# An antibody Fv against a MYB transcription factor

The target is a MYB transcription factor from malvids, possibly a single domain of it.

Target: MGAPKQKWTQEEESALKSGVIKHGPGKWRTILKDPEFSGVLYLRSNVDLKDKWRNMSVMANGWGSREKSRKCGCDLWTPSFF

Starting design, heavy (HC) and light (LC) chains, each numbered sequentially: VH: QVQLQESGPGLVAPSQSLSITCTVSGFSFTYPVDNWVRQPPGKGLEWLGMIAYDGSTHYNSALKSRLSISKDNSKSQVFLKMNSLHTDDTARYYCARPVSIALDYWGQGTTLTVSS VL: DIVLTQSPASLSASVGETVTITCRASGNIDESLAWYQQKQGKSPQLLVYYADELQDGVPSRFSGSGSGTQYSLKINSLQPDDFGSYYCQHHYSPPWTFGGGTKLEIK

Here is the predicted structure of the unmutated complex.
Amino acid sequence: MGAPKQKWTQEEESALKSGVIKHGPGKWRTILKDPEFSGVLYLRSNVDLKDKWRNMSVMANGWGSREKSRKCGCDLWTPSFF
Amino acid sequence: QVQLQESGPGLVAPSQSLSITCTVSGFSFTYPVDNWVRQPPGKGLEWLGMIAYDGSTHYNSALKSRLSISKDNSKSQVFLKMNSLHTDDTARYYCARPVSIALDYWGQGTTLTVSS
Amino acid sequence: DIVLTQSPASLSASVGETVTITCRASGNIDESLAWYQQKQGKSPQLLVYYADELQDGVPSRFSGSGSGTQYSLKINSLQPDDFGSYYCQHHYSPPWTFGGGTKLEIK
């Protein structure tokens, strides 16, 4: 078991949100390359941003309490953060 | 234009301490992360440590008991201190700063010789 | 700590040849790998980051690749100005580390 990763700070979360606003969701390398965000996010990798965004999306939309519906033919895979 | 410039003592006796200053000019990042790297003569690069925008430090695991990195934001300066020097610490010492997460900006380096 | 094992330690090649230098990480670094060139008496210069992203101003004959623990730097059509030392370095979680270096000698 390796050392646990540091908890996300408010500054890191704000940088991620602002980075997604500026560059779009899924543009994790682009956000990490941007000098506006890179210094705040210096502990984080591409996967860290991806996982954190997913977790913030689940909590904000209640996505974690919903399950994919198979019977209705509708797929509710749509995160909404903006 | 960004410049990083190291200044240090040049020659230090064994068992003494090293203090090197990196002066950064030409722009300011809101969230700088400054690094120290050394290179013994004829050998490879060795990462020593970093100090992030919030003052958090991380060190080379083999050297951390002898290293201290600090900064003075009002003077745009980053400091490297290394205690208990011996001849194997003879090297060129660089400060370096990432822009896009890898070390884009390097100083010219300053040579430290540890000799009696 | 992540250890980077770089090979070969030295390499001789002629102008016009293609060479490949490898860097193996002791653990997954999520493509957070950089390559630097250092010419005699100069500071290192960044060539590649994130395994395959070329730094601005670097000739396209340089290319990086790799994922997981295996990475490489390729130099096509080797030029006289390419001689010097090459280092890989991970920019994953601190502590950061460099590979041991590859000295590239032309001819």

All structures and binding effects here are computed; none is measured.

## The heavy chain at Glu11 and Tyr42

The first mutant combines HC p.Thr30Lys and HC p.His58Tyr. HC Thr30 has no lasting contact, while HC His58 hydrogen-bonds to and rests against the target's Tyr42 (residues without HC or LC are the target's). The pair is expected to leave binding about as is. HC Tyr58 keeps both interactions and adds Leu43, suggesting that either polar ring serves. The starting design remains the template, the best design so far.

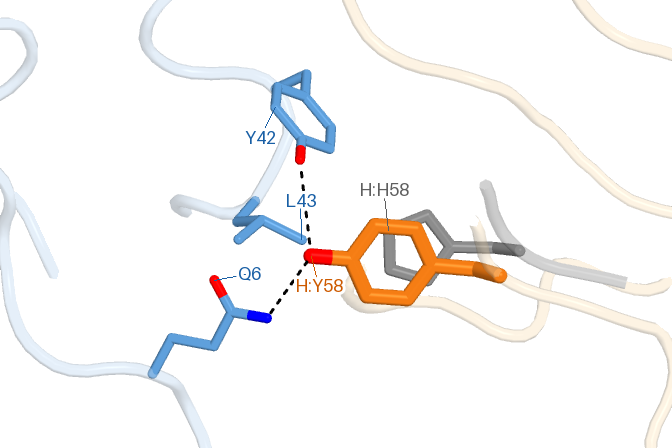
HC p.His58Tyr near Gln6, Tyr42 and Leu43, with the old side chain gray, the new one orange and target residues blue. These views use one predicted model apiece and draw its polar contacts as dashes; the text counts only contacts that most of the models share.

Next come HC p.Tyr53Lys and LC p.Pro94Val. HC Tyr53 hydrogen-bonds to Glu11 and covers Gly39 and Val40; LC Pro94 touches Leu43. This mutant looks like a step backward in predicted binding. LC Val94 still meets Leu43, but HC Lys53 holds nothing steadily, so the missing ring is the likelier cause.

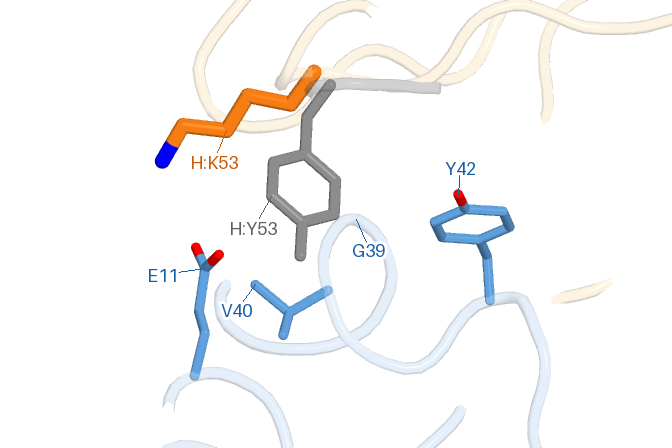
HC p.Tyr53Lys near Glu11, Gly39, Val40 and Tyr42.

HC p.Tyr31Lys, HC p.Ser56Arg and LC p.His91Arg arrive together. HC Tyr31 lies on Gly39 and Val40, HC Ser56 grazes Tyr42, and LC His91 has no regular partner. The computed verdict is a gain, and this becomes the template. HC Lys31 forms a salt bridge with Glu11 and keeps Val40, HC Arg56 lies against Tyr42, and LC Arg91 stays unengaged. Charge pairing and fuller coverage of the ring could both contribute.

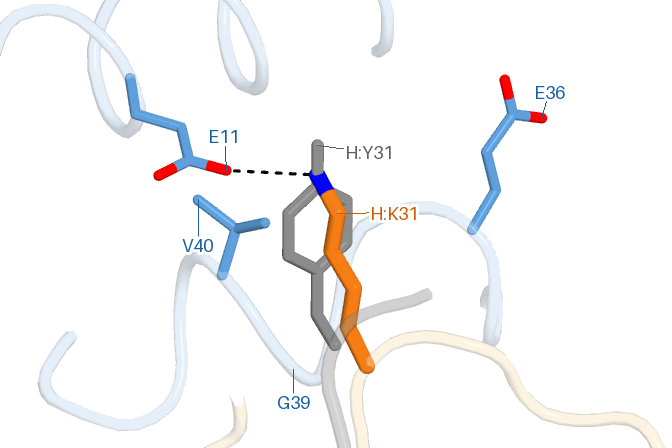
HC p.Tyr31Lys near Glu11, Glu36, Gly39 and Val40.

HC p.Tyr53Ile replaces the ring at Glu11, while LC p.Tyr92His replaces one that touches Lys5 and bonds to it through the backbone. The prediction: a far worse binder. HC Ile53 loses its hold, LC His92 only brushes the target, and the HC Lys31 salt bridge disappears. Neither lysine nor isoleucine seems to supply tyrosine's combination of flat surface and hydroxyl at HC 53.

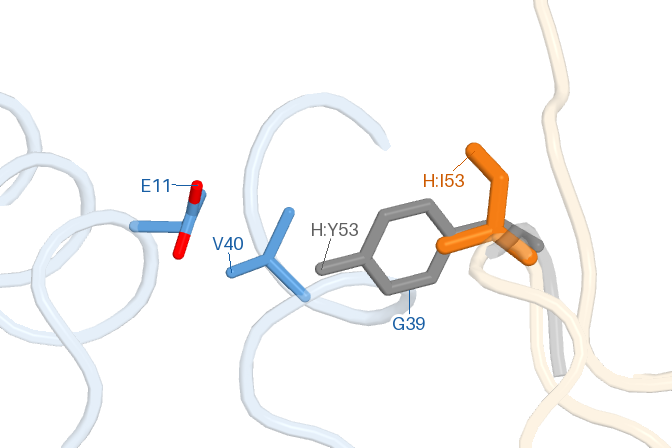
HC p.Tyr53Ile near Glu11, Gly39 and Val40.

## From Leu32 to Tyr42

Consider HC p.Phe29Leu, HC p.Ser100Asp and LC p.Tyr49His. The original residues respectively rest on Pro35, skim Leu32 and Ser38, and lean on Lys33. With these mutations in place, the binder is predicted to underperform the template. HC Asp100 reaches Lys33 without a salt bridge, while HC Leu29 and LC His49 hardly reach their partners. Shrinking the aromatic side chains may be the cost.

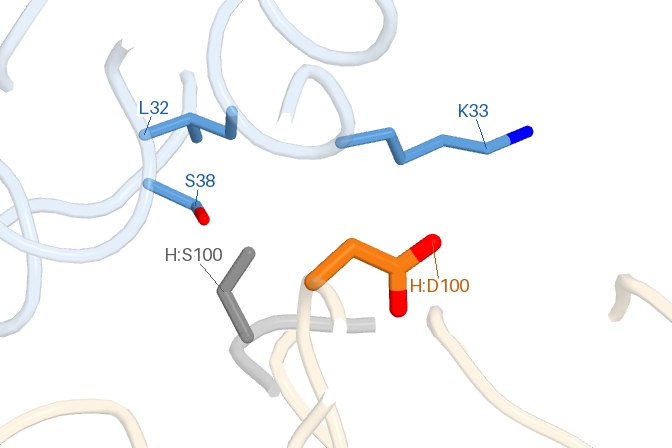
HC p.Ser100Asp near Leu32, Lys33 and Ser38, with the old binder superimposed on the new pose.

HC p.Phe29Leu returns with HC p.Val33Phe and HC p.His58Asn, altering residues that contact Pro35, Gly39 and Tyr42. Predicted affinity goes down. HC Phe33 touches Gly39 and Tyr42 just as valine does, but HC Leu29 leaves Pro35 and HC Asn58 loses the hydrogen bond to Tyr42. Extra bulk at one position apparently cannot repay those losses.

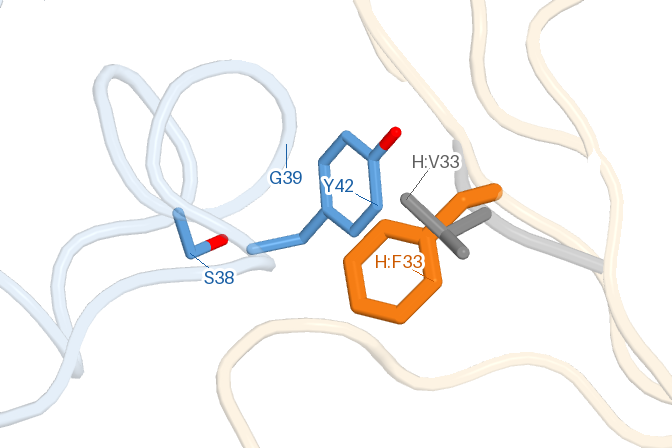
HC p.Val33Phe near Ser38, Gly39 and Tyr42.

HC p.Lys31Ser, HC p.Ser100Asn and LC p.Tyr49Arg change the Glu11 salt-bridge partner, the serine skimming Leu32, and the ring on Lys33. They are expected to weaken binding. HC Asn100 meets Leu32 and Lys33, but HC Ser31 touches only Gly39, and LC Arg49 scarcely reaches Lys33. Giving up a charge pair while putting arginine near lysine probably hurts.

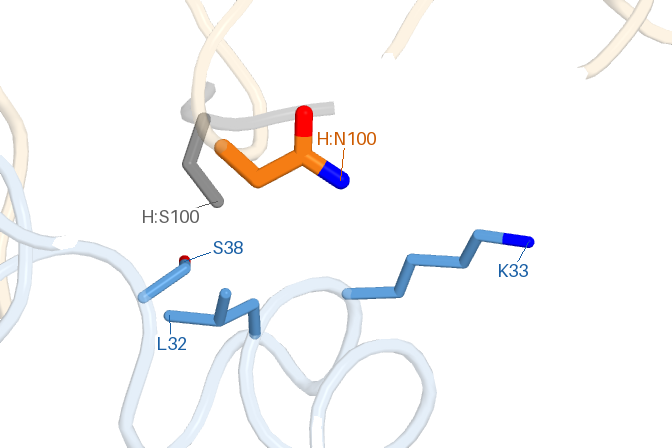
HC p.Ser100Asn near Leu32, Lys33 and Ser38.

HC p.Phe29Arg and HC p.Arg56Ser replace side chains resting on Pro35 and Tyr42. In the model, this mutant looks like a setback. HC Arg29 finds no stable partner and HC Ser56 only grazes Tyr42. Either loss of packing could explain the result.

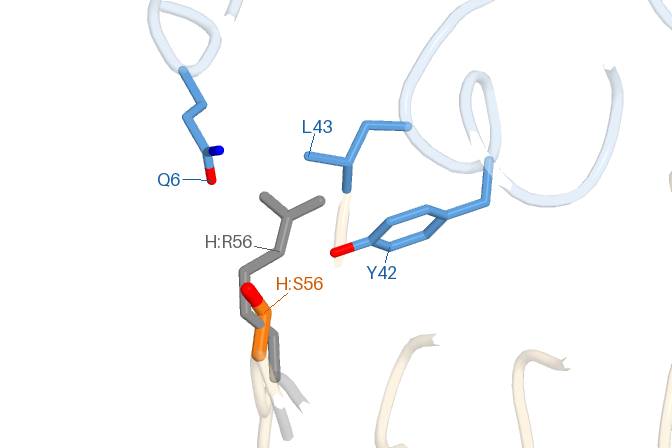
HC p.Arg56Ser near Gln6, Tyr42 and Leu43.

## Around Arg29 and Lys33

HC p.His58Phe alters a hydrogen-bond partner of Tyr42. Alongside it, LC p.Tyr50Val and LC p.Asp52Trp change a ring against Arg29 and a salt bridge to it. The predicted verdict is a loss. All the new residues still touch their partners, but the Tyr42 hydrogen bond and that salt bridge vanish, as does the HC Arg56 contact. Hydrophobic contact seems a poor substitute for polar pairing here.

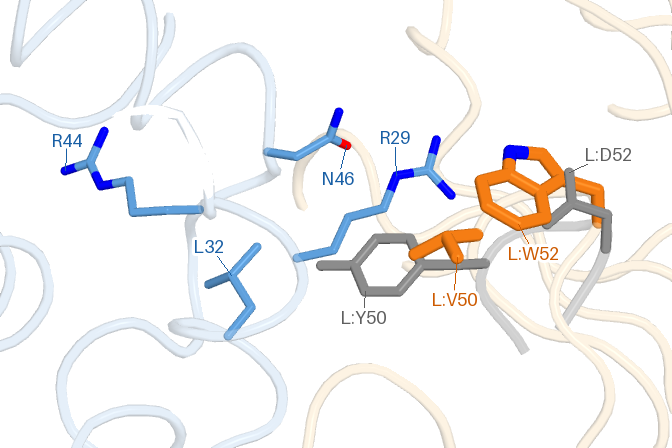
LC p.Tyr50Val and LC p.Asp52Trp near Arg29, Leu32, Arg44 and Asn46.

HC p.Ala102Ser and HC p.Leu103Glu change an alanine that brushes Lys33 and a leucine with no lasting target contact. The prediction: a better binder, which becomes the template. HC Ser102 settles against Lys33, HC Glu103 stays unengaged, and LC Tyr50 loses its backbone bond to Arg29. The contacts explain little; added negative charge may suit this basic patch, or the loop may sit differently.

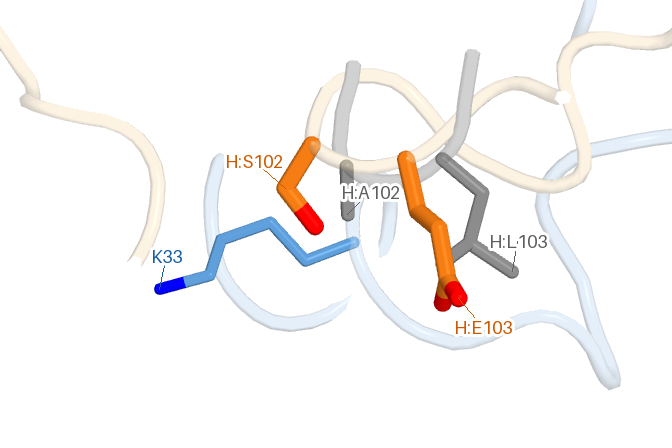
HC p.Ala102Ser and HC p.Leu103Glu near Lys33.

Now take HC p.Val99Trp, LC p.Glu53Tyr and LC p.Tyr92Arg. HC Val99 bonds to Ser38 through its backbone, LC Glu53 forms salt bridges with Arg29 and Lys33, and LC Tyr92 hydrogen-bonds to Lys5 and touches Ser45. With these substitutions, the binder is predicted to trail the template. HC Trp99 adds Pro35, but LC Tyr53 trades the salt bridges for a hydrogen bond and packing at Arg29. LC Arg92 pairs with Asp48 yet approaches the positive Lys5. The electrostatic balance is probably unfavorable.

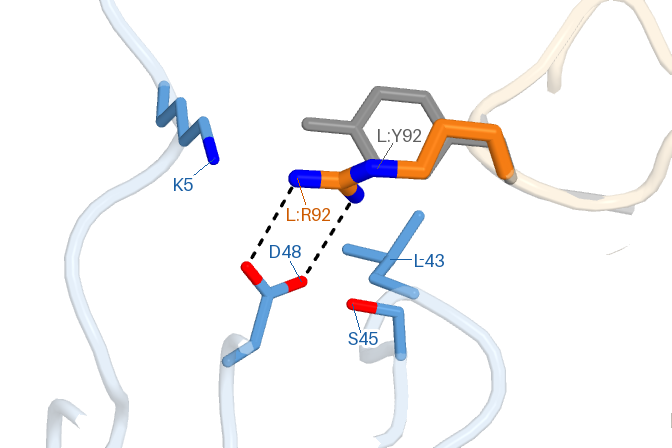
LC p.Tyr92Arg near Lys5, Leu43, Ser45 and Asp48.

## From Tyr42 to Asp48 and the neighboring contacts

HC p.Ala52Gly and LC p.Ser32Asn alter small residues, one against Tyr42 and the other skimming Ser45. Predicted affinity falls sharply. LC Asn32 still only skims Ser45, whereas HC Gly52 nearly loses Tyr42. HC Arg56 and HC His58 also let go of that ring, although HC Tyr53 and HC Asp54 pick it up. The alanine's methyl group may organize this pocket.

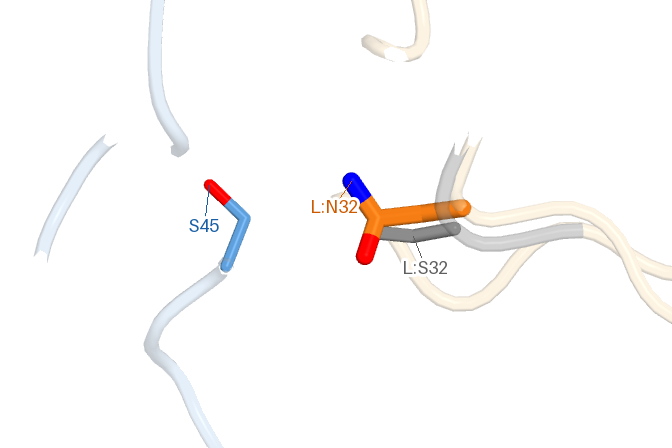
LC p.Ser32Asn near Ser45.

HC p.Ile101Met, LC p.Tyr50Phe and LC p.Pro94Ser follow. HC Ile101 contacts Leu32 and Lys33 and shares a backbone hydrogen bond with Leu32. LC Tyr50 touches Arg29 and hydrogen-bonds to Asn46, and LC Pro94 meets Leu43. The combination is expected to weaken binding. HC Met101 retains only packing on Leu32, and LC Ser94 leaves Leu43. LC Phe50, lacking the hydroxyl, gives up Asn46 and lies along Arg29, Leu32 and Lys33. The lost hydrogen bonds are plausible causes.

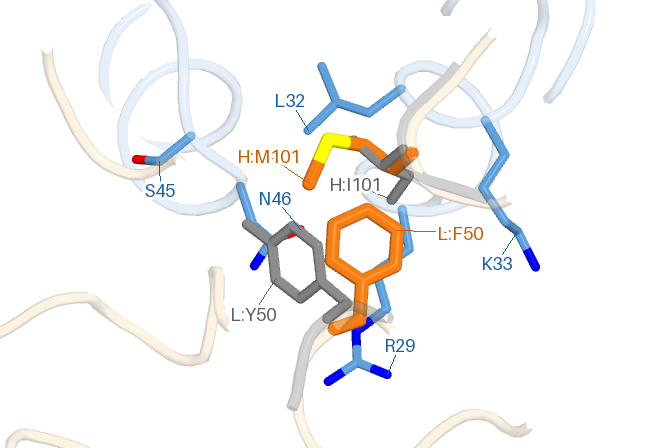
LC p.Tyr50Phe and HC p.Ile101Met near Arg29, Leu32, Lys33, Ser45 and Asn46.

HC p.Arg56Tyr and LC p.Pro94Arg replace the residues against Tyr42 and Leu43. Computationally, this looks like a large step backward. No reliable binding pose emerges, so new contacts cannot be read. Crowding is possible but unproven.

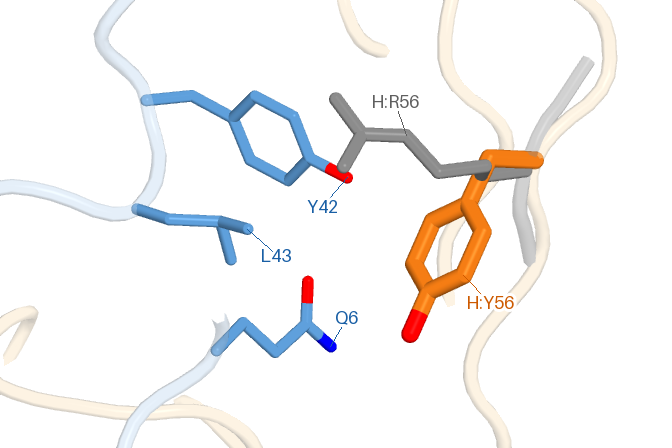
HC p.Arg56Tyr near Gln6, Tyr42 and Leu43, with the mutant superimposed on the template's pose.

HC p.Arg56Ser recurs with HC p.Ile101Leu, changing residues at Tyr42 and at Leu32 and Lys33. The computed verdict is a loss. HC Leu101 preserves isoleucine's contacts, while HC Ser56 again hardly reaches Tyr42, which points tentatively to the missing arginine. LC Tyr50 also loses a hydrogen bond to Asn46.

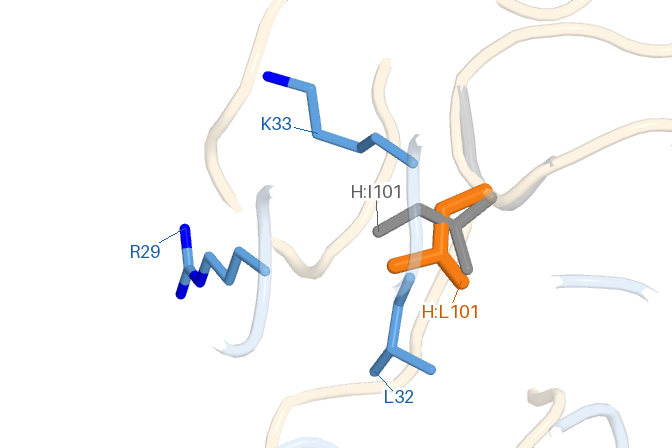
HC p.Ile101Leu near Arg29, Leu32 and Lys33.

HC p.Ile101Val shortens the side chain on Leu32 and Lys33, and LC p.Asp52Ala changes a salt-bridge partner of Arg29. LC p.Asp30Asn neutralizes a residue that hydrogen-bonds to Ser45, touches Val47 and sits near the like-charged Asp48. The prediction: a much worse binder. The model cannot place it with confidence, so the cause is unclear, and any benefit of relieving repulsion is hidden.

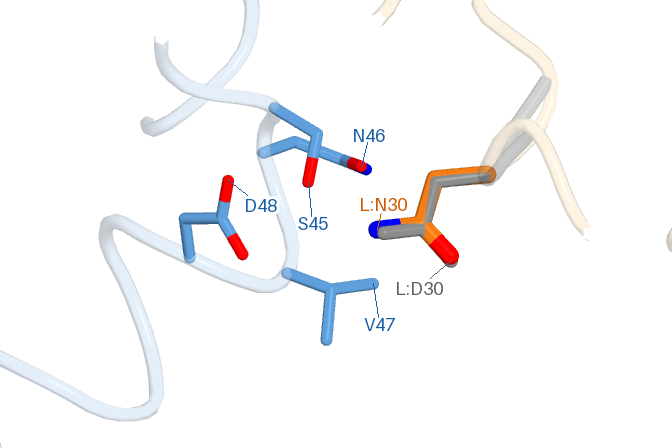
LC p.Asp30Asn near Ser45, Asn46, Val47 and Asp48, with the mutant superimposed on the template's pose.

LC p.Asp52Glu lengthens an acid paired with Arg29, and LC p.Tyr92Ala replaces the ring on Lys5 and Ser45. With both in place, the binder is predicted to fall short of the template. LC Glu52 keeps its salt bridge, but LC Ala92 merely brushes Leu43, and LC Glu53 loses its bridge to Lys33. The absent ring probably matters, since histidine and arginine at LC 92 also appear in weaker predicted binders.

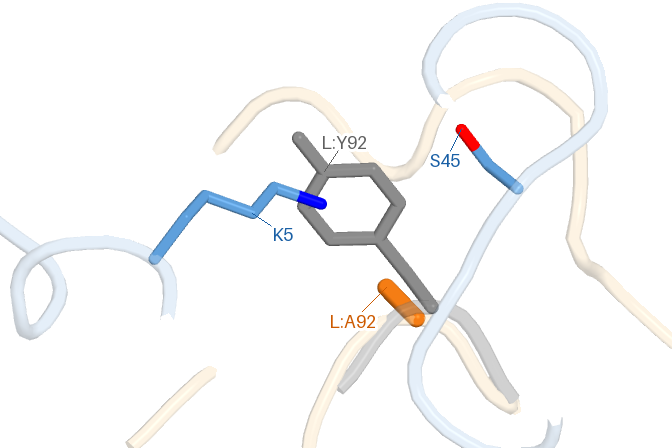
LC p.Tyr92Ala near Lys5 and Ser45.

## The whole interface

The best design carries HC p.Tyr31Lys, HC p.Ser56Arg, HC p.Ala102Ser, HC p.Leu103Glu and LC p.His91Arg. It is predicted to bind far better than the starting design, with a confidently modelled interface.

Final design: VH: QVQLQESGPGLVAPSQSLSITCTVSGFSFTKPVDNWVRQPPGKGLEWLGMIAYDGRTHYNSALKSRLSISKDNSKSQVFLKMNSLHTDDTARYYCARPVSISEDYWGQGTTLTVSS VL: DIVLTQSPASLSASVGETVTITCRASGNIDESLAWYQQKQGKSPQLLVYYADELQDGVPSRFSGSGSGTQYSLKINSLQPDDFGSYYCQHRYSPPWTFGGGTKLEIK

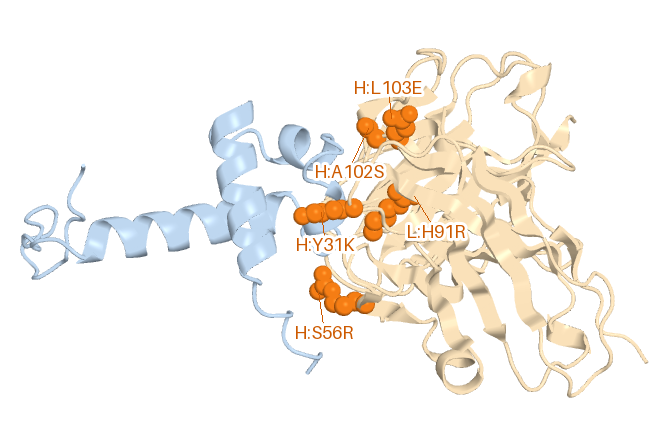
The final complex, with the target pale blue, the binder pale orange and side chains that differ from the start as orange spheres.

Because the mutations come in groups, preferences at single positions are inferences. The predictions favor surrounding Tyr42 with small HC Val33 and HC Ala52, long HC Met50 and HC Arg56, and a hydrogen-bonding ring at HC 58. They favor tyrosine at HC 53 for Glu11, Gly39 and Val40. HC Lys31 touches Val40, though its Glu11 salt bridge is absent from the final model.

Arg29 and Lys33 appear to want acidic partners, supplied by LC Glu31, LC Asp52 and LC Glu53, with LC Tyr49 and HC Ser102 against Lys33. Hydrophobic HC Phe29, HC Ile101 and LC Pro94 suit Pro35, Leu32 and Leu43, respectively, while LC Tyr50 and LC Tyr92 offer hydrogen bonds to Asn46 and Lys5. The predictions argue against shrinking the contacting rings, neutralizing the acids facing Arg29, placing positive charge beside Lys5 or Lys33, and loosening the pocket around Tyr42.